Researcher: The target is a DinB-like domain-containing protein from Paenibacillaceae: MNVIDSLEMTRSELVEEVHAIPVDLLTQKPAGGGWSVMEILEHLSLLEARIVKGIEASLLAPERADLRPAPLELVKDRSRKLQAPSQAEPSGRYHTLADALEALHGARQRTLEALASSIGTDAMDSHGFDHPAFGPMSAKQWVELIPLHEARHLDQIREVAADLKSGS

The starting design is a 72-residue minibinder: MSEKEVIAEMAKEARELFERLRESIKFSERNQKLIALYQEMLKNPGKYNLEQMRLILFTFIFMMKQLEAKRQ

Co-folded model of the target and the binder:
Amino acid sequence: MNVIDSLEMTRSELVEEVHAIPVDLLTQKPAGGGWSVMEILEHLSLLEARIVKGIEASLLAPERADLRPAPLELVKDRSRKLQAPSQAEPSGRYHTLADALEALHGARQRTLEALASSIGTDAMDSHGFDHPAFGPMSAKQWVELIPLHEARHLDQIREVAADLKSGS
Amino acid sequence: MSEKEVIAEMAKEARELFERLRESIKFSERNQKLIALYQEMLKNPGKYNLEQMRLILFTFIFMMKQLEAKRQ
């Protein structure tokens, strides 16, 4: 599945899922601790904005010969505990679903702007930037992080909603 | 479904959303830039590869649906 398919599919599923959650539950934290659905949405918007910076840095930099395949599927592995960078830590900023979704739209529009002249061209494979965990990554791999990260948190949202609905 | 068929379906959805909502929504400056990009793509599709078309259409449809929901 190409990255555009993944971006479309994961975002469509995310939006459908959150609209199905009763509004009173969106800001509630799960019984075992962790982020509420609203905090997860805030995190997703903040992290996409940071990934966009990696995409921009990749495409501004010269071509690189040391770009390597990275095991990006590990981002989806929820058995691994991943710490959010401090700039992507949610603060409980959004009080309505509409405002959280607006932030997600804003981040996605910046992704489009960063890719507008390069997506579907050879530049996506020949330019890259170092990721702190994965090392040198192509611009294409930076983009691939977005749907993988969203899929990880979509699963988390489903679990939080199920936990809250069961009256735990 | 082929990528061209997916794009055609998205273009139909985008057109229907835009025609239905364009007179009732106040578009921000950023939203107007995306509208202009979408319209340019429709006028000059040969300037865009299939992945660019899908991304532009996806982002445009997502923007329109969010604006529709917020208008409530």
């Amino acid at each position: 599945m190409n990255v555009i398919d993944s971006l479309e599919m994961t975002r469509s599923e995310l939006v459908e899922e959150v609209h199905a959650i009763p509004v009173d539950l969106l800001t509630q934290k799960p019984a075992g601790g962790g982020w509420s659905v609203m905090e997860i949405l805030e995190h997703l918007s903040l992290l996409e904005a940071r990934i966009v910076k990696g995409i921009e840095a990749s495409l501004l930099a010269p071509e690189r010969a040391d770009l390597r395949p990275a095991p990006l599927e590990l981002v989806k592995d929820r058995s691994r505990k991943l710490q959010a960078p401090s700039q992507a830590e949610p603060s409980g900023r959004y009080h309505t679903l509409a405002d959280a979704l607006e932030a997600l739209h804003g981040a996605r529009q910046r992704t489009l702007e960063a890719l507008a002249s390069s997506i579907g061209t050879d530049a996506m494979d020949s330019h890259g930037f170092d990721h702190p965990a994965f090392g040198p990554m192509s611009a294409k791999q930076w983009v691939e992080l977005i749907p993988l990260h969203e899929a990880r948190h979509l699963d988390q949202i489903r679990e939080v909603a199920a936990d809250l609905k069961s009256g735990s | 479904m082929s990528e061209k068929e997916v794009i055609a379906e998205m273009a139909k959805e985008a057109r229907e959303l835009f025609e239905r909502l364009r007179e009732s929504i106040k578009f921000s400056e950023r939203n107007q830039k995306l509208i202009a990009l979408y319209q340019e793509m429709l006028k000059n599709p040969g300037k865009y590869n299939l992945e660019q078309m899908r991304l532009i259409l996806f982002t445009f449809i997502f923007m329109m649906k969010q604006l529709e929901a917020k208008r409530q």

How does it sit?

Modeller: All structures and binding effects here are predictions, not experimental findings. The binder's third helix lays L55, I56 and T59 against target L112, with F58 and F62 beside target R11. Binder R54 pairs with target D5 and E8, and binder K70 with target E102. From the second helix, R30 reaches target E113.

Researcher: Determine whether predicted binding rises after R54Y.

Modeller: No, it falls, and no reliable pose emerges. Tyrosine lacks the positive charge that links this third-helix arginine to target D5 and E8, which may explain the loss.

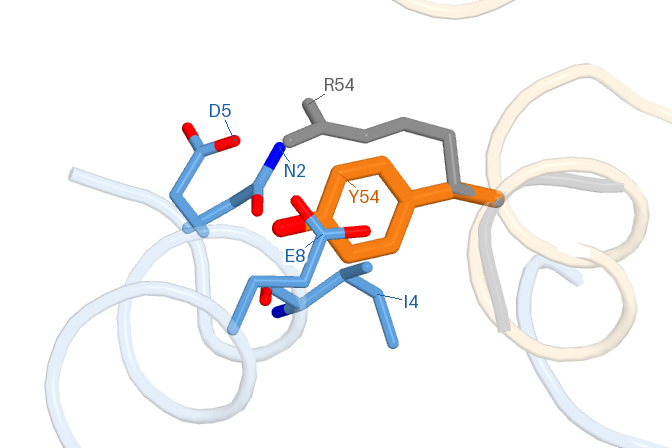
R54Y overlaid on the earlier pose near target D5 and E8, with the old side chain gray, the new orange and target residues blue. Each close-up shows one of several predicted models, with close polar atoms joined by dashes; the text follows the consensus of the predictions, so the two can differ.

Researcher: Are Q52R, R54G and Q66L together likely to reinforce the interaction?

Modeller: No, they likely undermine it severely, leaving the placement uncertain. Originally, binder Q52 and Q66 hydrogen-bond to the target backbone at A116 and A98. Glycine also removes R54's charge and may loosen the third helix, but the effects cannot be separated.

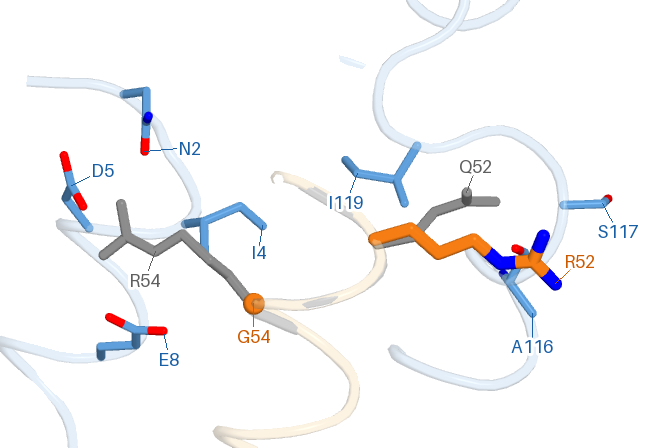
Q52R and R54G overlaid on the earlier pose near target D5, E8, A116 and I119.

Researcher: Is the binder expected to bind better with E3S?

Modeller: No, about the same. Neither side chain at this first-helix position keeps hold of the target. The starting sequence remains the working design.

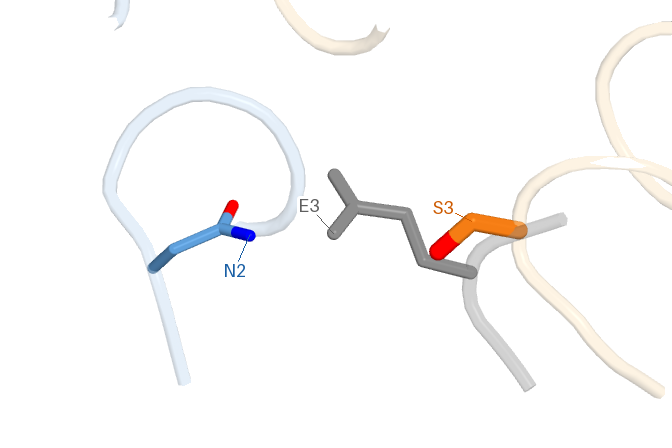
E3S, shown with target N2.

Researcher: Assume E51Y is introduced. Is binding predicted to drop?

Modeller: Yes, it is. Tyrosine, early in the third helix, touches target N2, I4, I119 and G120 but gives up glutamate's hydrogen bond to the G120 backbone. Binder L34 and T59 also lose target Q109 and L112, so the added bulk apparently fails to compensate.

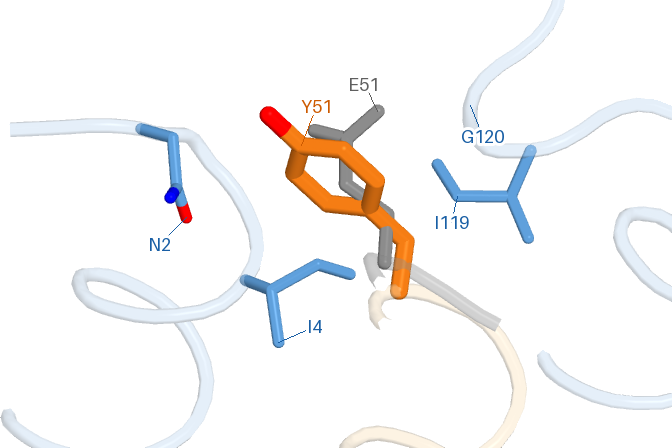
E51Y among target N2, I4, I119 and G120.

Researcher: Does combining F58V and F62Y tend to improve or spoil binding?

Modeller: It improves predicted binding greatly, and this becomes the working design. The pose shifts: binder position 58 leaves target L7, E8 and R11 for L112. Position 62 leaves R11 and V15, hydrogen-bonds to H105 and lies against R108, Q109 and L112. Elsewhere, binder L37 moves from target L112 to A116, and binder Y48 meets target I119. The new hydroxyl and smaller valine may favor this seating, though neither earns separate credit.

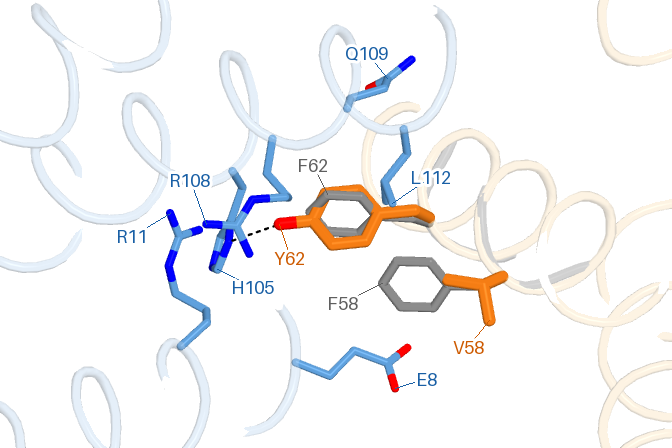
F58V and F62Y near target H105 and L112, with the old binder overlaid on the new pose.

Researcher: Determine whether binding rises after Q52E.

Modeller: No, it is predicted to stay flat, so Q52 stays. These similarly shaped third-helix side chains both rest against target I119, and the added charge seems unimportant.

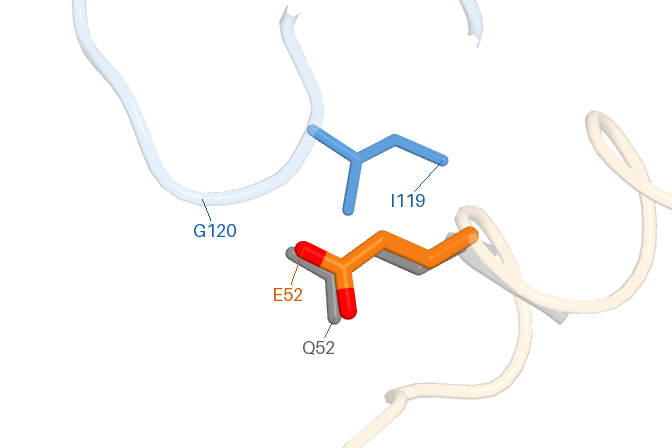
Q52E beside target I119 and G120.

Researcher: Is the interaction likely to be reinforced by L37F with E51D?

Modeller: No, likely undermined. Second-helix position 37 still touches target A116. The shorter D51 exchanges a hydrogen bond to target N2 for contact with I4, I119 and G120. That bond may matter, but so may phenylalanine's bulk.

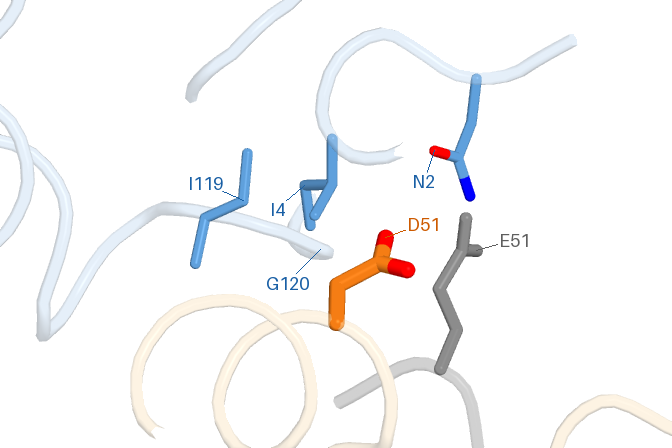
E51D with target N2, I4, I119 and G120.

Researcher: Does the binder bind better with Q52I?

Modeller: No, far worse in the prediction, with no dependable pose. Glutamine's neighbor, target I119, is hydrophobic, so the contacts do not explain this. Isoleucine's branching near the backbone may fit less well than glutamine or glutamate.

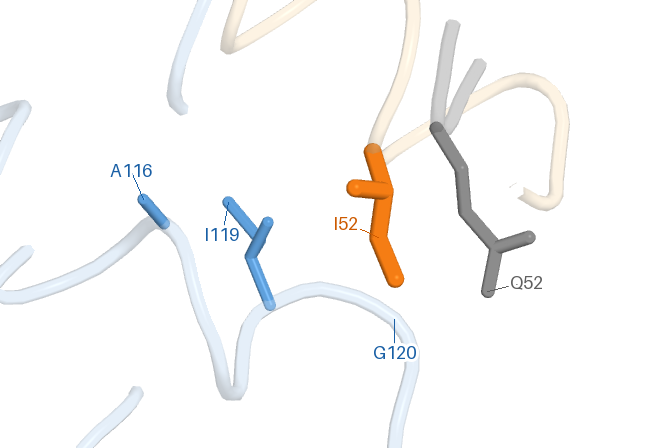
Q52I near target A116, I119 and G120.

Researcher: Assume R54D, V58Y and M63Y are introduced. Is binding predicted to drop?

Modeller: Yes, steeply, and the arrangement is unresolved. Aspartate probably repels target D5, formerly arginine's partner. The tyrosines, also on the third helix, might crowd target L112 and Q109, where valine and methionine sit.

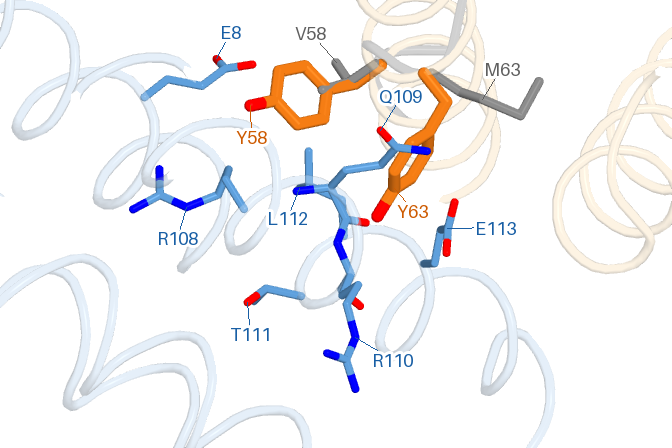
V58Y and M63Y overlaid on the earlier pose near target Q109 and L112.

Researcher: Does L34M tend to improve or spoil binding?

Modeller: It improves modelled binding and joins the working design. Leucine on the second helix only grazes target E113, whereas methionine settles against it, plausibly because it is longer and more flexible.

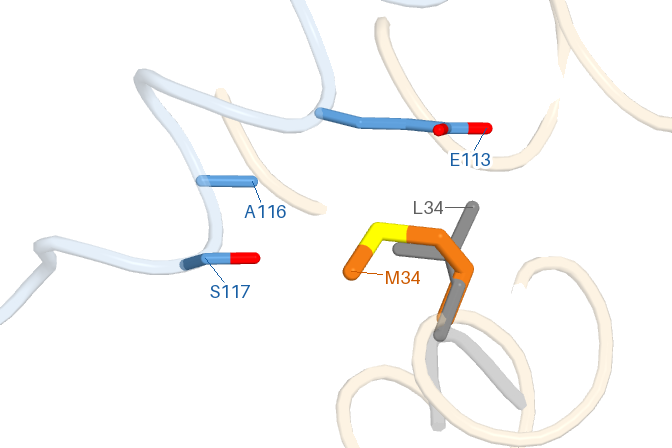
L34M beside target E113, A116 and S117.

Researcher: Determine whether binding rises after F18L, L50F and V58H.

Modeller: Yes, it is predicted to rise, and all three carry forward. Histidine keeps valine's contact with target L112, reaches I4 and hydrogen-bonds to E8. Binder R54 loses its E8 salt bridge, while E51 gains a hydrogen bond to target N2. Positions 18 and 50, on the first and third helices, make no lasting target contact before or after. Histidine offers a plausible explanation, but its effect is not isolated.

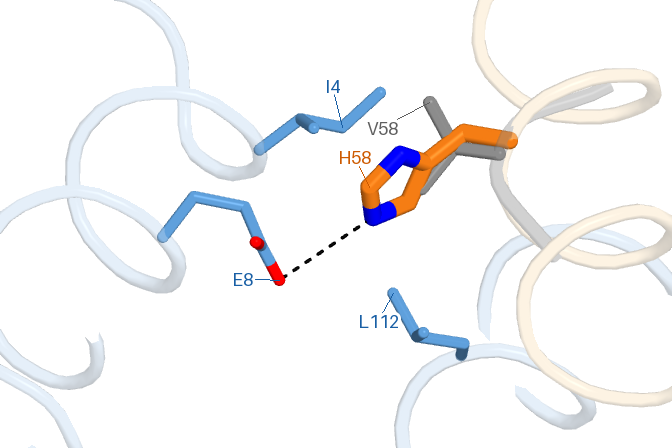
V58H with target I4, E8 and L112.

Researcher: Is Y62L likely to reinforce the interaction?

Modeller: No, it likely undermines it badly. Leucine touches target R11, H105 and R108, but loses the H105 hydrogen bond and the contacts with Q109 and L112. Binder H58 and T59 also let go of target I4 and A116. Tyrosine's ring and hydroxyl appear to anchor the helix.

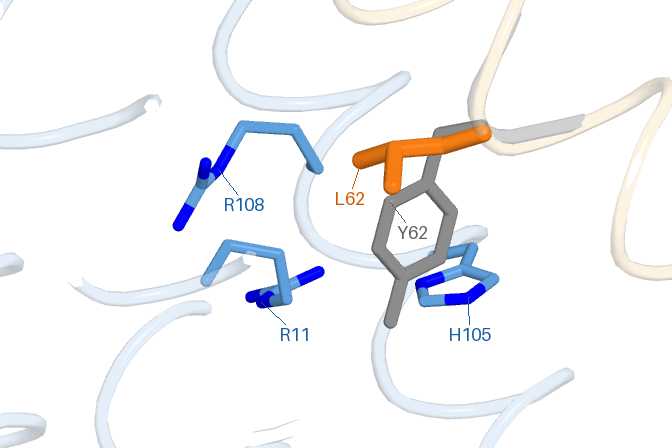
Y62L near target R11, H105 and R108, with the old binder overlaid on the new pose.

Researcher: Does the binder bind better with R54Y and H58K?

Modeller: No, computed binding is far worse. Lysine forms salt bridges with target D5 and E8 but abandons histidine's contact with L112. Tyrosine replaces arginine's D5 salt bridge with a hydrogen bond, and binder E51 loses its bond to target N2. The new charge pairs seem unable to offset these losses.

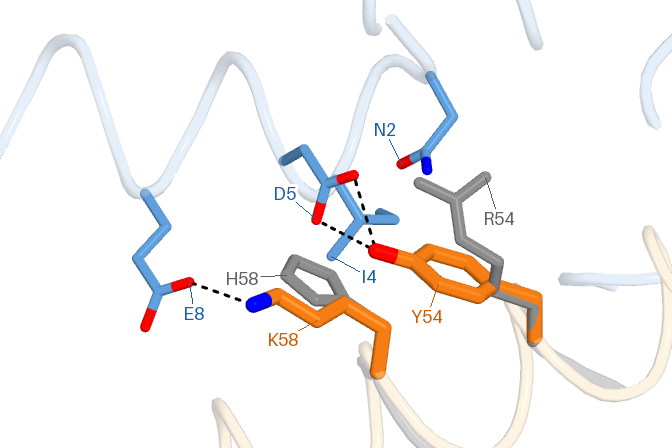
R54Y and H58K near target D5 and E8, with the old binder overlaid on the new pose.

Researcher: Assume R30N, M34Y and R54N are introduced. Is binding predicted to drop?

Modeller: Yes, sharply, with no trustworthy placement. Neutral asparagines cannot keep R30's salt bridges to target E56 and E113, or R54's to D5. Tyrosine may also fit poorly in methionine's place against E113.

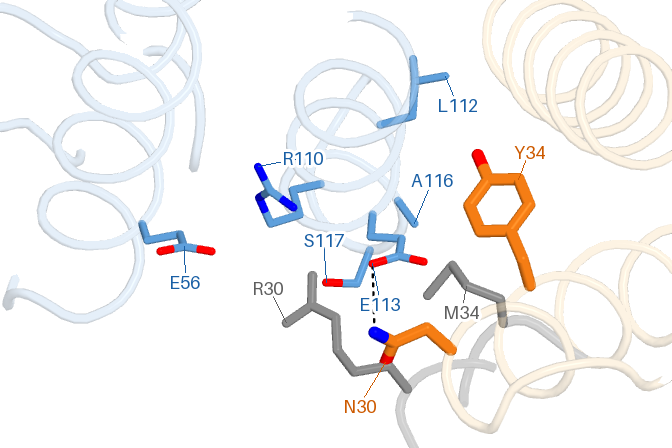
R30N and M34Y near target E56, R110 and E113.

Researcher: Do M34Q, E51S and Y62Q together tend to improve or spoil binding?

Modeller: They spoil predicted binding severely, and no clear pose remains. They replace the binder's partners for target E113, N2 and H105, respectively. Losing the Y62 ring is a reasonable suspect given Y62L, though the others may contribute.

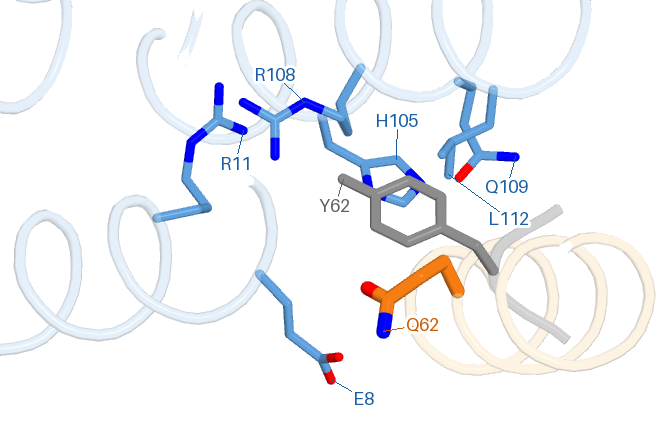
Y62Q with target H105, R108, Q109 and L112.

Researcher: Determine whether binding rises after S28T, N31Q and H58F.

Modeller: No, it is predicted to stay flat, so the working design stands. Loop position 28 has no stable contact either way, and second-helix position 31 loses only a faint touch on target Q109. Phenylalanine meets target I4, E8 and L112 as histidine does, suggesting the E8 hydrogen bond is dispensable. However, new links from binder M63 to target Q109 and binder K70 to target E102 may compensate.

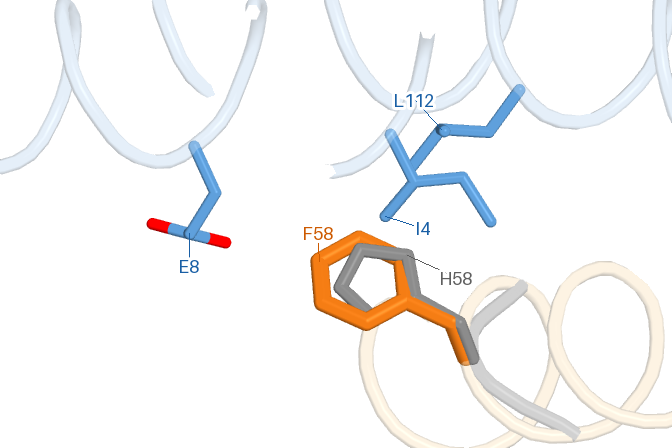
H58F beside target I4, E8 and L112.

Researcher: Which design comes out best overall?

Modeller: The one carrying F18L, L34M, L50F, F58H and F62Y, predicted to bind far better than the start and with a confidently modelled interface: MSEKEVIAEMAKEARELLERLRESIKFSERNQKMIALYQEMLKNPGKYNFEQMRLILHTFIYMMKQLEAKRQ

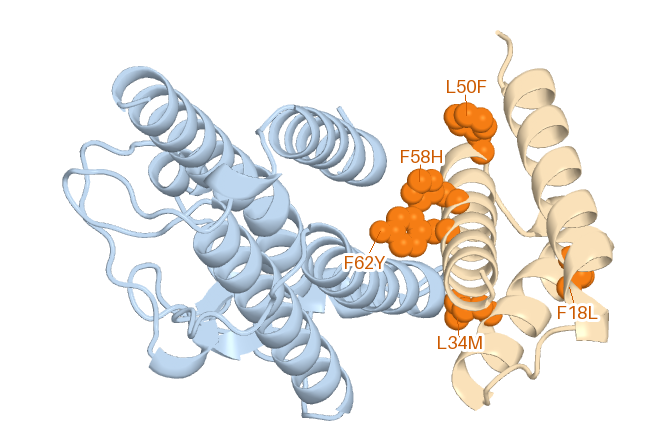
The final complex, with the target pale blue, the binder pale orange and side chains that differ from the start as orange spheres.

Researcher: What does this target want from a binder?

Modeller: The predictions favor a helix lying along target L112, A116 and I119, with binder L55 and T59 at its core and tyrosine at 62 bonding to target H105. Alongside Y62, they favor histidine or perhaps phenylalanine at 58, spanning target I4, E8 and L112.

Around that core, they favor methionine at binder 34 against target E113, arginine at 54 facing target D5, glutamate at 51 for hydrogen bonding, and glutamine or glutamate at 52. Arginine at 30 suits target E56 and E113, although its contribution is never isolated.

They disfavor losing the ring at binder 62, removing the positive charge at 54, isoleucine at 52 and tyrosine at 51.